# Antibody Fv variants against a cyanobacterial endonuclease domain

The target was an endonuclease domain-containing protein from Cyanophyceae.

Target sequence: MVARCNNSNFYLPYNSQLISIAKQMQQNPTTAEKKLWQECLRHFPLRILRQRPIDNFIVDFYCASLKLVIEIDGDSHFTQQCQDYDEERTRILEGYGITLVRFTNVDVLQNIEGVCQELEGWIPPTPLKKGGF

Starting Fv, numbered sequentially along each chain: VH: DVQLQESGPSLVKPSQTLSLTCSVTGDSVTIGSLSWIRKFPGNRLEYMGYVSYRGSAYYNPSLKSRISITRDTSKNQYYLDLNSVTTEDTATYYCANIARGYWGQGTLVTVSA VL: DIVLTQSPATLSVTPGNSVSLSCRASQSVRNNLHWYQQKSHESPRLLIKYASQLESGIPSRFRGRGRGTRFRLSINSVETEDFGMYFCQQRYNSNWTFGGGTKLEIK

A model of the two together, with the target as the first chain:
């Protein structure tokens, strides 16, 4: 991992060994990840990266200009061990100034309009400094 | 930084339309999502609705027949129109980007004969 | 609509003591529950987002927890600047709603 004690203005540290895994995950999205991307996130006026390594984690979607991570949780998050891992992961990401937004697969698959409305609320009333390409 | 400022009349008569403007200032100001919220005299907050960065509006169902939220991107201004007001619409009105935590200072509007 | 019920309506506390405020949702909002503070003559101030994530610049004595329908905001060692109104807000569905608020006042 190329970690720094202080973050740069544009970049977060990440474990470079995760890059190949992240690329595989980009090529094999879940049904919910595909739907959220295709129907909502790819149309945002801000750049959204998929399967982005940050620290020792790979996050589902990341918007650097907002320091916003968006994740879709599966049903396996019911165990105490999974909840403890998620709490630690969230705390570490918050240490980088990141806000984490979580949805379930059901939310995305059955209420994409509500999910997108929530995420659109993050777009500031100010000018876009980085619209897509 | 982004700053939001509400403006409009402080007194409106019953049955008239309440019209407010939210002016957005700051570096490189353009299109964004903006919400309207009001606080009643009893400290109850009510989300009224918002307009998205794409110009689509979403309204609280309790207000849907009377409310319009619009924008003018050339002026970086957002507008609230609330038709057929009654004294129950007396409140402090805020514009905000709720997700980002940006709020205007609020403007008190009294509806009185 | 999702109704958020906050309790107690008023909470009297001596500075230095700790308090816990409750917010109950009429149906699950997952973690899409947020906490605001509003002091007299000020705009609402975001404290906690997504149930447990501390907003930048908010003192660490504030802590949120909960998911689903039951949420709490804790303030460890209340300071005089903490008195005011506290609101929970949900953004789970398209009709975003606020709780009725809890007034935190000096005992």
């Amino acid at each position: 991992m190329v970690a720094r004690c202080n973050n740069s203005n544009f970049y977060l540290p990440y474990n470079s060994q995760l890059i190949s895994i992240a690329k595989q995950m980009q090529q094999n999205p879940t049904t919910a990840e595909k739907k959220l991307w295709q129907e909502c996130l790819r149309h945002f006026p801000l750049r959204i990266l998929r399967q982005r390594p940050i620290d020792n984690f790979i996050v589902d979607f990341y918007c650097a200009s907002l320091k916003l991570v968006i994740e879709i949780d599966g049903d396996s998050h019911f165990t105490q061990q999974c909840q403890d891992y998620d709490e630690e992961r969230t705390r570490i990401l918050e240490g980088y100034g990141i806000t984490l937004v979580r949805f379930t697969n059901v939310d995305v698959l059955q209420n994409i309009e509500g999910v997108c409305q929530e995420l659109e609320g993050w777009i500031p009333p100010t000018p876009l400094k980085k619209g897509g390409f | 930084d982004v700053q939001l400022q509400e403006s409009g009349p402080s007194l409106v008569k019953p049955s008239q339309t309440l019209s407010l403007t939210c002016s957005v200032t700051g570096d490189s100001v353009t299109i964004g999502s903006l919400s309207w919220i009001r606080k009643f005299p009893g400290n109850r907050l009510e989300y009224m609705g918002y307009v998205s960065y794409r110009g689509s509006a979403y309204y609280n169902p309790s207000l849907k027949s009377r409310i319009s939220i619009t924008r003018d991107t050339s002026k970086n201004q957002y507008y609230l129109d609330l038709n057929s007001v009654t004294t129950e619409d007396t409140a402090t009105y805020y514009c905000a980007n709720i997700a980002r935590g940006y709020w205007g200072q609020g403007t008190l509007v009294t509806v009185s004969a | 609509d999702i109704v958020l019920t906050q309790s107690p309506a008023t909470l009297s506390v001596t500075p230095g003591n700790s308090v816990s405020l409750s917010c109950r949702a009429s149906q699950s909002v997952r973690n899409n529950l947020h906490w605001y503070q509003q002091k007299s003559h000020e705009s609402p101030r975001l404290l906690i987002k997504y149930a447990s994530q501390l907003e930048s610049g908010i003192p660490s004595r504030f802590r949120g927890r909960g998911r689903g329908t039951r949420f709490r905001l804790s303030i460890n060692s209340v300071e005089t600047e903490d008195f005011g109104m506290y609101f929970c807000q949900q953004r789970y569905n398209s009709n975003w709603t606020f709780g009725g608020g809890t007034k935190l006042e000096i005992k």

All structures and effects described here were computed for the binding interface, and none was measured.

## Loops along the target's C-terminal helix

Step 1 combined H:G32V + H:Y50H + H:R100I + L:Y50W (H: and L: mark the antibody's heavy and light chains; unprefixed residues are the target's). H:Gly32 grazed Ile123 to Pro125, H:Tyr50 lay against Gln117 and bonded to its backbone, and H:Arg100 rested on Trp122. L:Tyr50 covered Thr99, Val101, Glu118 and Trp122, hydrogen bonding to the last two. The set was expected to reduce affinity greatly, and no reliable complex emerged. Losing the L:Tyr50 hydroxyl may have contributed, although no change was isolated.

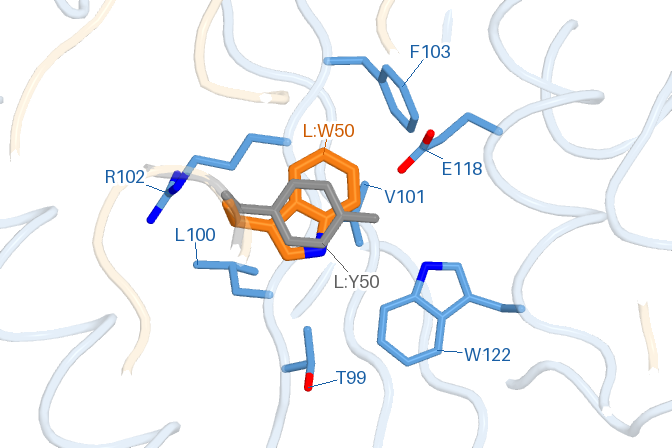
L:Y50W superposed on the earlier pose near Thr99, Val101, Glu118 and Trp122, with the old side chain gray, the new one orange and target residues blue. Throughout, dashed lines are the polar contacts of just the one model drawn; some don't hold up in repeat predictions, and the text doesn't count them.

Step 2, again from the starting design, introduced H:S33D + H:A99P + L:R30G + L:N31T. H:Ser33 hydrogen bonded to the backbones of Glu120 and Ile123, and H:Ala99 sat against Gly121 and Trp122. L:Arg30 only brushed Thr104 and Asp107, as L:Asn31 did Arg102. A large loss of affinity was expected, with the binder's placement uncertain. An aspartate beside Glu120 would bring like charges together and could not donate the serine's side-chain hydrogen bond.

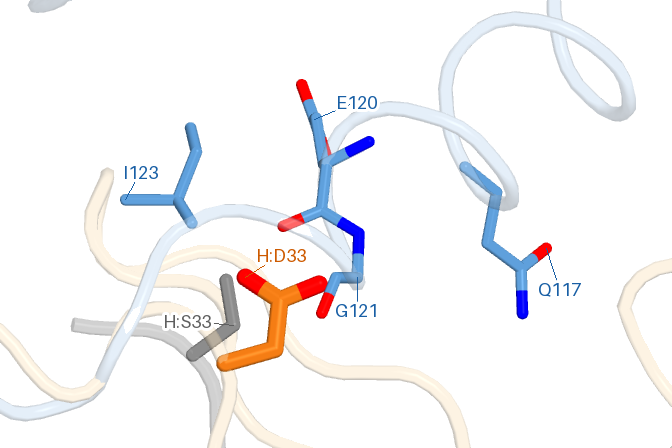
H:S33D superposed on the earlier pose near Gln117, Glu120, Gly121 and Ile123.

## CDR-H2 and the patch around Pro45

Step 3 paired H:Y53W + L:N31D. H:Tyr53 lay against Pro45, Glu120 and Ile123 and bonded to the His43 backbone, while L:Asn31 was at the margin by Arg102. The pair was expected to reduce affinity. Without a trustworthy pose, neither change could be singled out.

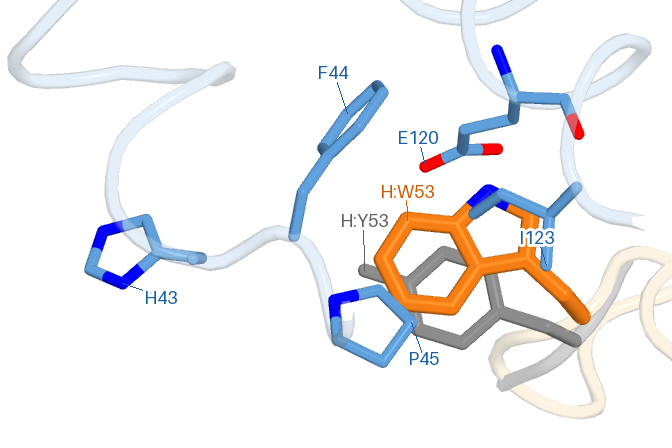
H:Y53W superposed on the earlier pose beside His43, Pro45, Glu120 and Ile123.

Step 4 applied H:Y53W + H:R54K + H:A99P + L:R30G to the starting design. Three of these positions had the contacts already described, and H:Arg54 skirted Cys40, His43 and Glu120. This combination was expected to enhance affinity greatly and became the working design.

In a shifted pose, H:Trp53 lay against His43, Pro45, Glu120 and Ile123, its broader ring plausibly compensating for the lost hydrogen bond. H:Pro99 kept the alanine's partners and may have stiffened CDR-H3. H:Lys54 just reached Glu120, L:Gly30 had no lasting contact, and the L:Tyr92 backbone gained a hydrogen bond to Asn111. Credit could not be divided, but the result cast suspicion on the changes not repeated here: H:S33D or L:N31T in step 2, and L:N31D in step 3.

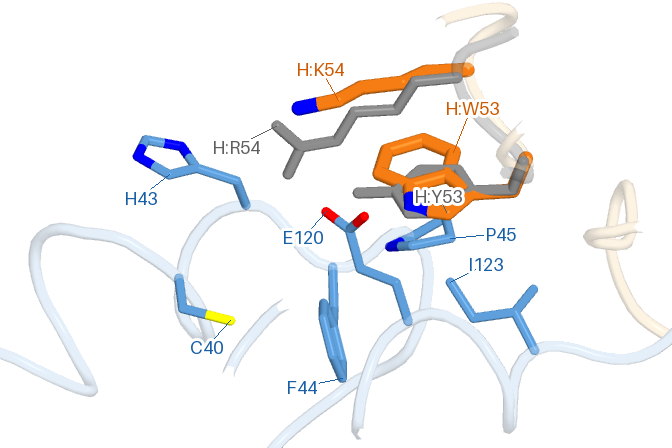
H:Y53W + H:R54K beside Cys40, His43, Pro45, Glu120 and Ile123.

## CDR-H1 and the light-chain loops

Step 5 made H:G32L + H:S52V + L:N31F + L:R91W in the working design. H:Gly32 shared a backbone hydrogen bond with Pro124, H:Ser52 and L:Asn31 were loosely near Glu120 and Arg102 respectively, and L:Arg91 formed a salt bridge with Glu118. Affinity was expected to fall sharply, and the complex could not be modelled reliably. Removing the salt bridge and crowding the glycine's close backbone approach were both plausible causes.

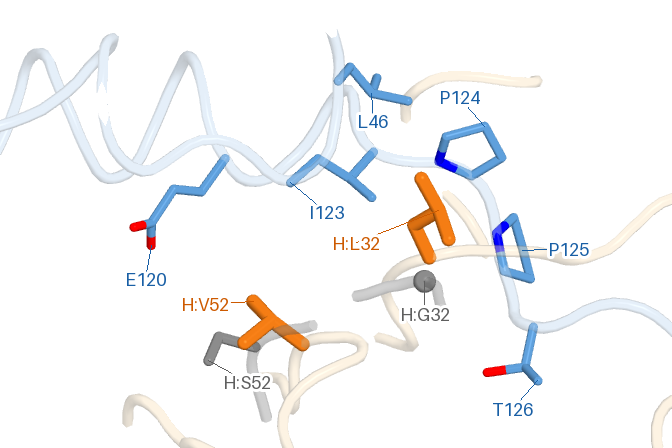
H:G32L + H:S52V superposed on the earlier pose near Glu120 and Ile123 to Thr126.

In step 6, H:V29I + H:S33R replaced a valine that no longer touched the target consistently and the serine bonded to the Glu120 and Ile123 backbones. These changes were expected to reduce affinity severely, leaving no dependable pose. Arginine might have complemented Glu120 in charge, but together with step 2 this suggested a site with little room for more than serine.

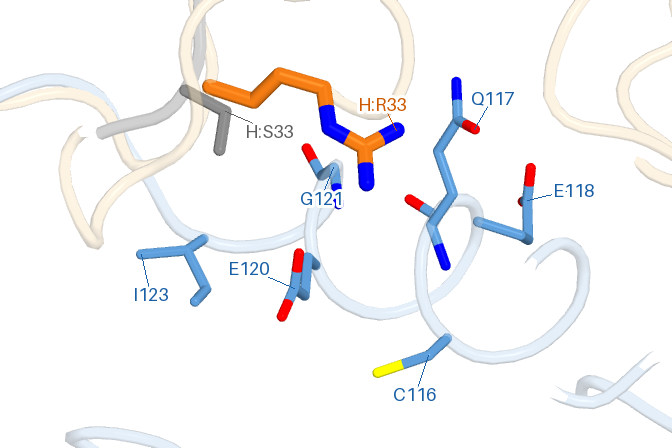
H:S33R superposed on the earlier pose near Gln117, Glu120, Gly121 and Ile123.

Step 7 tested H:S28M + L:N31D, where H:Ser28 rested on Thr126 and L:Asn31 grazed Arg102. The expected result was a large reduction in affinity. H:Met28 reached Pro125 and Pro127, while L:Asp31 found no steady partner despite its complementary charge. The binder shifted, bringing H:Tyr50 against Glu113, but H:Val24 left Pro125, and H:Ser33 traded its bonds to the Glu120 and Ile123 backbones for different bonds to Glu120. The new contacts apparently did not repay those lost, and L:N31D had now appeared in two unfavorable pairs.

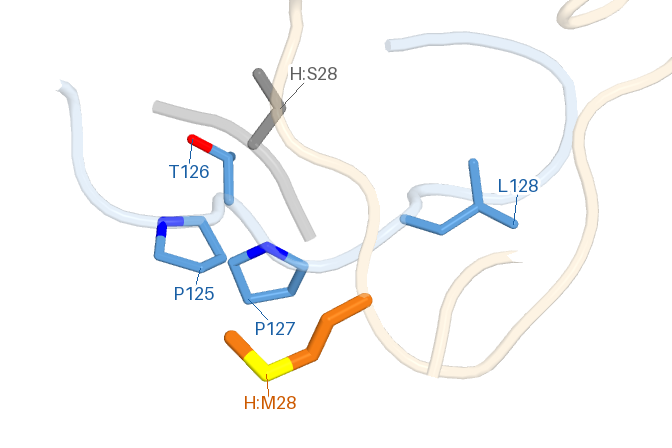
H:S28M beside Pro125 to Leu128, with the previous binder superposed on the new pose.

Step 8 combined H:G26D + H:V29A + L:Y92N + L:S94P. H:Gly26 brushed Pro127, and H:Val29 lacked a stable contact. L:Tyr92 lay against Asp107 and hydrogen bonded to it, while backbone bonds linked L:Tyr92 to Asn111 and L:Ser94 to Gln117. Affinity was expected to stay about the same, so the working design was retained. Both of these backbone bonds survived, and neither new heavy-chain residue engaged the target. New packing of L:Pro94 against Glu113 and Gly114 may have offset the lost Asp107 contacts and the loss of the bond between H:Ser33 and Ile123.

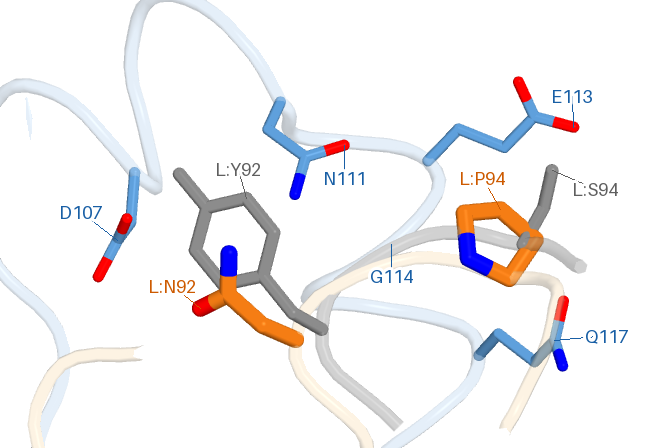
L:Y92N + L:S94P near Asp107, Asn111, Glu113, Gly114 and Gln117.

## The surfaces around Trp122 and Ile123

Step 9 introduced H:T30L + H:W53T + H:R100F + L:Y50I. H:Thr30 skimmed Leu46 and Pro124 to Pro127, H:Trp53 covered the Pro45 patch, and H:Arg100 and L:Tyr50 both met Trp122. The variant was expected to reduce affinity drastically, and its placement was unresolved. Two broad aromatic contacts had been exchanged for short, branched side chains, which probably could not span the same surfaces.

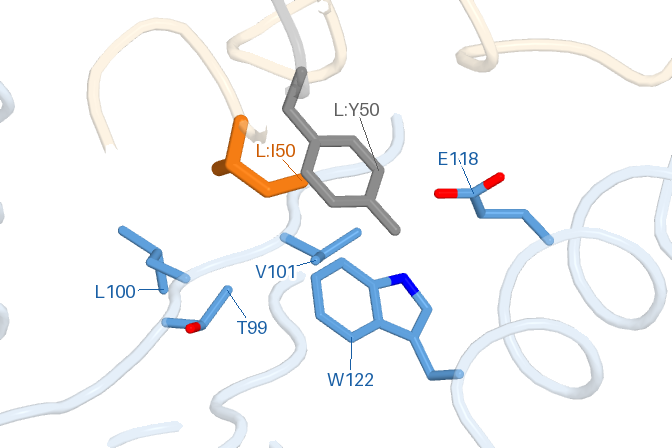
L:Y50I near Thr99, Val101, Glu118 and Trp122.

Step 10, H:W53Y + H:R100L, restored the original tyrosine at the Pro45 patch and replaced the arginine lying on Trp122. Here the expectation was reduced affinity. H:Tyr53 regained its bond to the His43 backbone and packed against Pro45, Glu120 and Ile123, while H:Leu100 contacted Trp122 and Pro124. The result was consistent with tryptophan's larger face being worth more than that bond, although loss of the arginine could equally have been responsible.

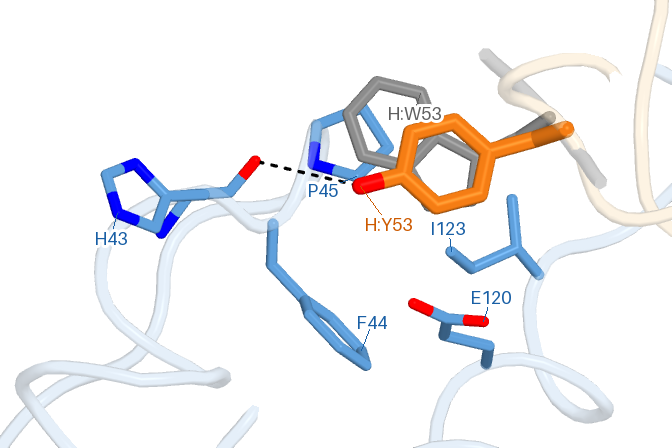
H:W53Y beside His43, Pro45, Glu120 and Ile123.

Step 11 comprised H:S28Y + H:Y50W + H:N97P + H:P99R. H:Ser28 touched Thr126, H:Tyr50 touched Gln117, and H:Pro99 fitted against Gly121 and Trp122. H:Asn97 bonded to the Gly121 and Ile123 backbones and rested on Pro125. A steep drop in affinity was expected, and no convincing complex was obtained. Proline could not supply the asparagine's hydrogen bonds, and arginine may have been too large for the close approach to Gly121.

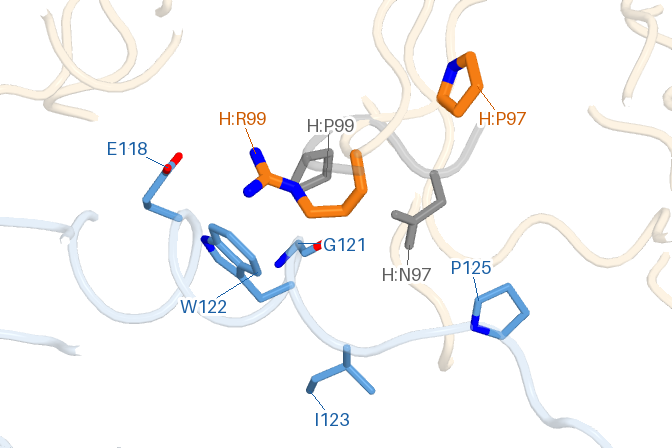
H:N97P + H:P99R near Glu118, Gly121, Trp122, Ile123 and Pro125.

Step 12 made H:N97L + L:Y50S + L:S94T + L:W96L. This altered the same backbone-binding asparagine, the tyrosine spanning Thr99 to Trp122, and two residues at Gln117: L:Ser94, bonded through its backbone, and L:Trp96, packed against it. Together they were expected to reduce affinity greatly. The pose was unreliable, but removing a polar anchor and two aromatic rings offered a likely explanation.

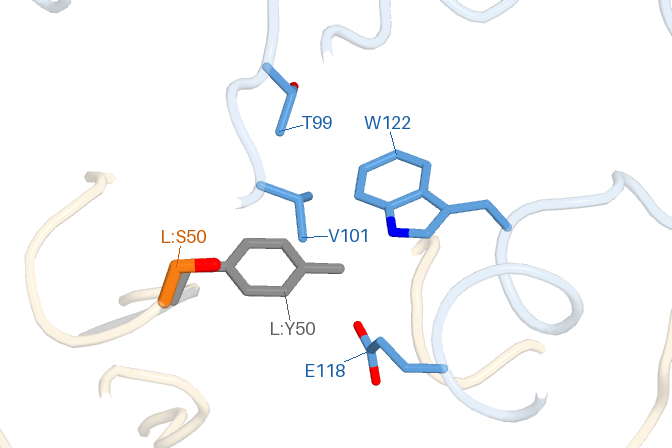
L:Y50S superposed on the earlier pose near Thr99, Val101, Glu118 and Trp122.

## CDR-L3 at Gln117 and the heavy-chain flank

Step 13 paired H:V29S + L:S94Q. H:Val29 had no persistent partner, and L:Ser94 held Gln117 only through its backbone. The pair was expected to enhance affinity and was carried forward as the working design. L:Gln94 kept the backbone bond, added a side-chain hydrogen bond to Gln117, and lay against both Glu113 and Gln117. H:Ser29 merely brushed Thr126, so the glutamine's reach was the likelier source of the gain, although it was not tested alone.

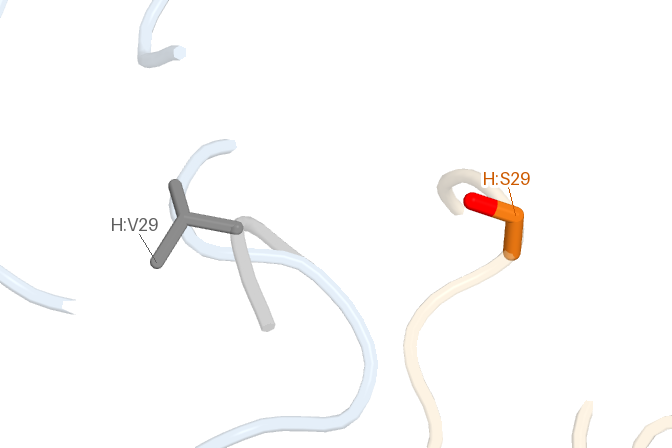
H:V29S with the previous binder superposed on the new pose and no target residue close enough to be drawn.

Step 14 applied L:N32R + L:Q94N to this design, in which L:Asn32 lightly touched Glu118 and L:Gln94 engaged Glu113 and Gln117. The changes were expected to reduce affinity substantially. L:Arg32 reached Phe103, whereas L:Asn94 only grazed Asn111 and Gln117. As the binder shifted, H:Pro99 lost Trp122, H:Arg100 lost Pro124, and L:Lys49 lost its hydrogen bond to Thr99. The shorter amide may have fallen short of Gln117, or the long arginine may have displaced the Fv.

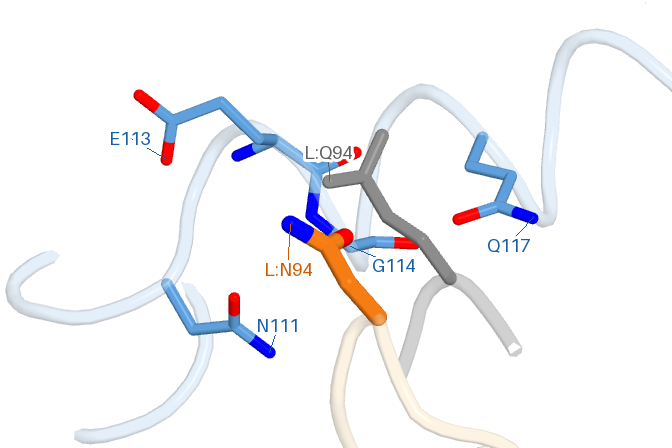
L:Q94N near Asn111, Glu113, Gly114 and Gln117.

In step 15, H:D27E + H:W53H changed an aspartate at the fringe near Lys129 and the tryptophan covering His43, Pro45, Glu120 and Ile123. Affinity was expected to decline greatly. The Fv adopted a different pose in which neither new residue held a steady contact. The smaller, more polar histidine probably could not anchor this largely nonpolar patch.

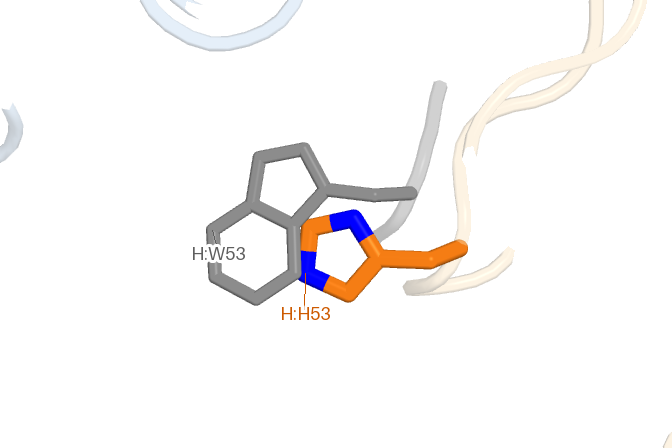
H:W53H with the previous binder superposed on the new pose and no target residue close enough to be drawn.

## The resulting interface

The best design overall was that of step 13, carrying H:V29S + H:Y53W + H:R54K + H:A99P + L:R30G + L:S94Q. It was expected to have much higher affinity than the starting Fv, although its interface was modelled with only moderate confidence.

Final Fv: VH: DVQLQESGPSLVKPSQTLSLTCSVTGDSSTIGSLSWIRKFPGNRLEYMGYVSWKGSAYYNPSLKSRISITRDTSKNQYYLDLNSVTTEDTATYYCANIPRGYWGQGTLVTVSA VL: DIVLTQSPATLSVTPGNSVSLSCRASQSVGNNLHWYQQKSHESPRLLIKYASQLESGIPSRFRGRGRGTRFRLSINSVETEDFGMYFCQQRYNQNWTFGGGTKLEIK

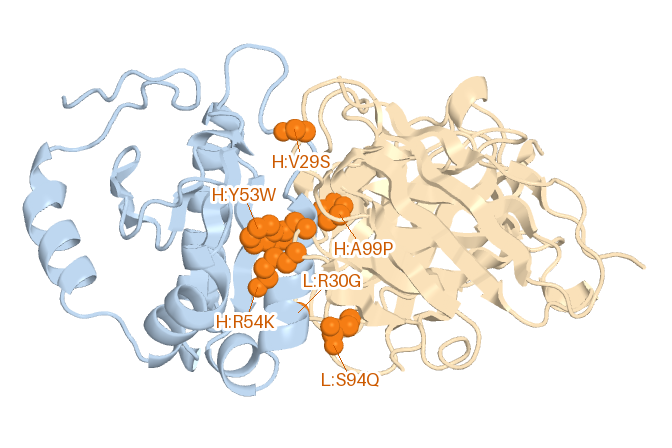
The final complex, with the target pale blue, the binder pale orange and side chains that differ from the start as orange spheres.

The predictions favored a binder that held the helix from Glu113 to Trp122 and covered the surfaces on either side with aromatic rings. These were H:Trp53 at the Pro45 and Ile123 patch and L:Tyr50 across Val101, Glu118 and Trp122. Along the helix, they favored compact residues at H:33 and H:99, an asparagine at H:97 to bond to the target backbone, and arginines at L:91 for Glu118 and H:100 for Trp122. Gln117 was well served by a long, neutral amide at L:94, flanked by H:Tyr50 and L:Trp96. Framework L:Lys49 and CDR-L2 L:Gln53 added hydrogen bonds to the strand at Thr99 and Leu100.

Since every step altered several positions, these preferences remained inferences. The predictions argued against smaller residues at H:53, charged ones at H:33, added bulk at H:32, aspartate at L:31, and replacement of L:Tyr50, L:Arg91 or H:Asn97.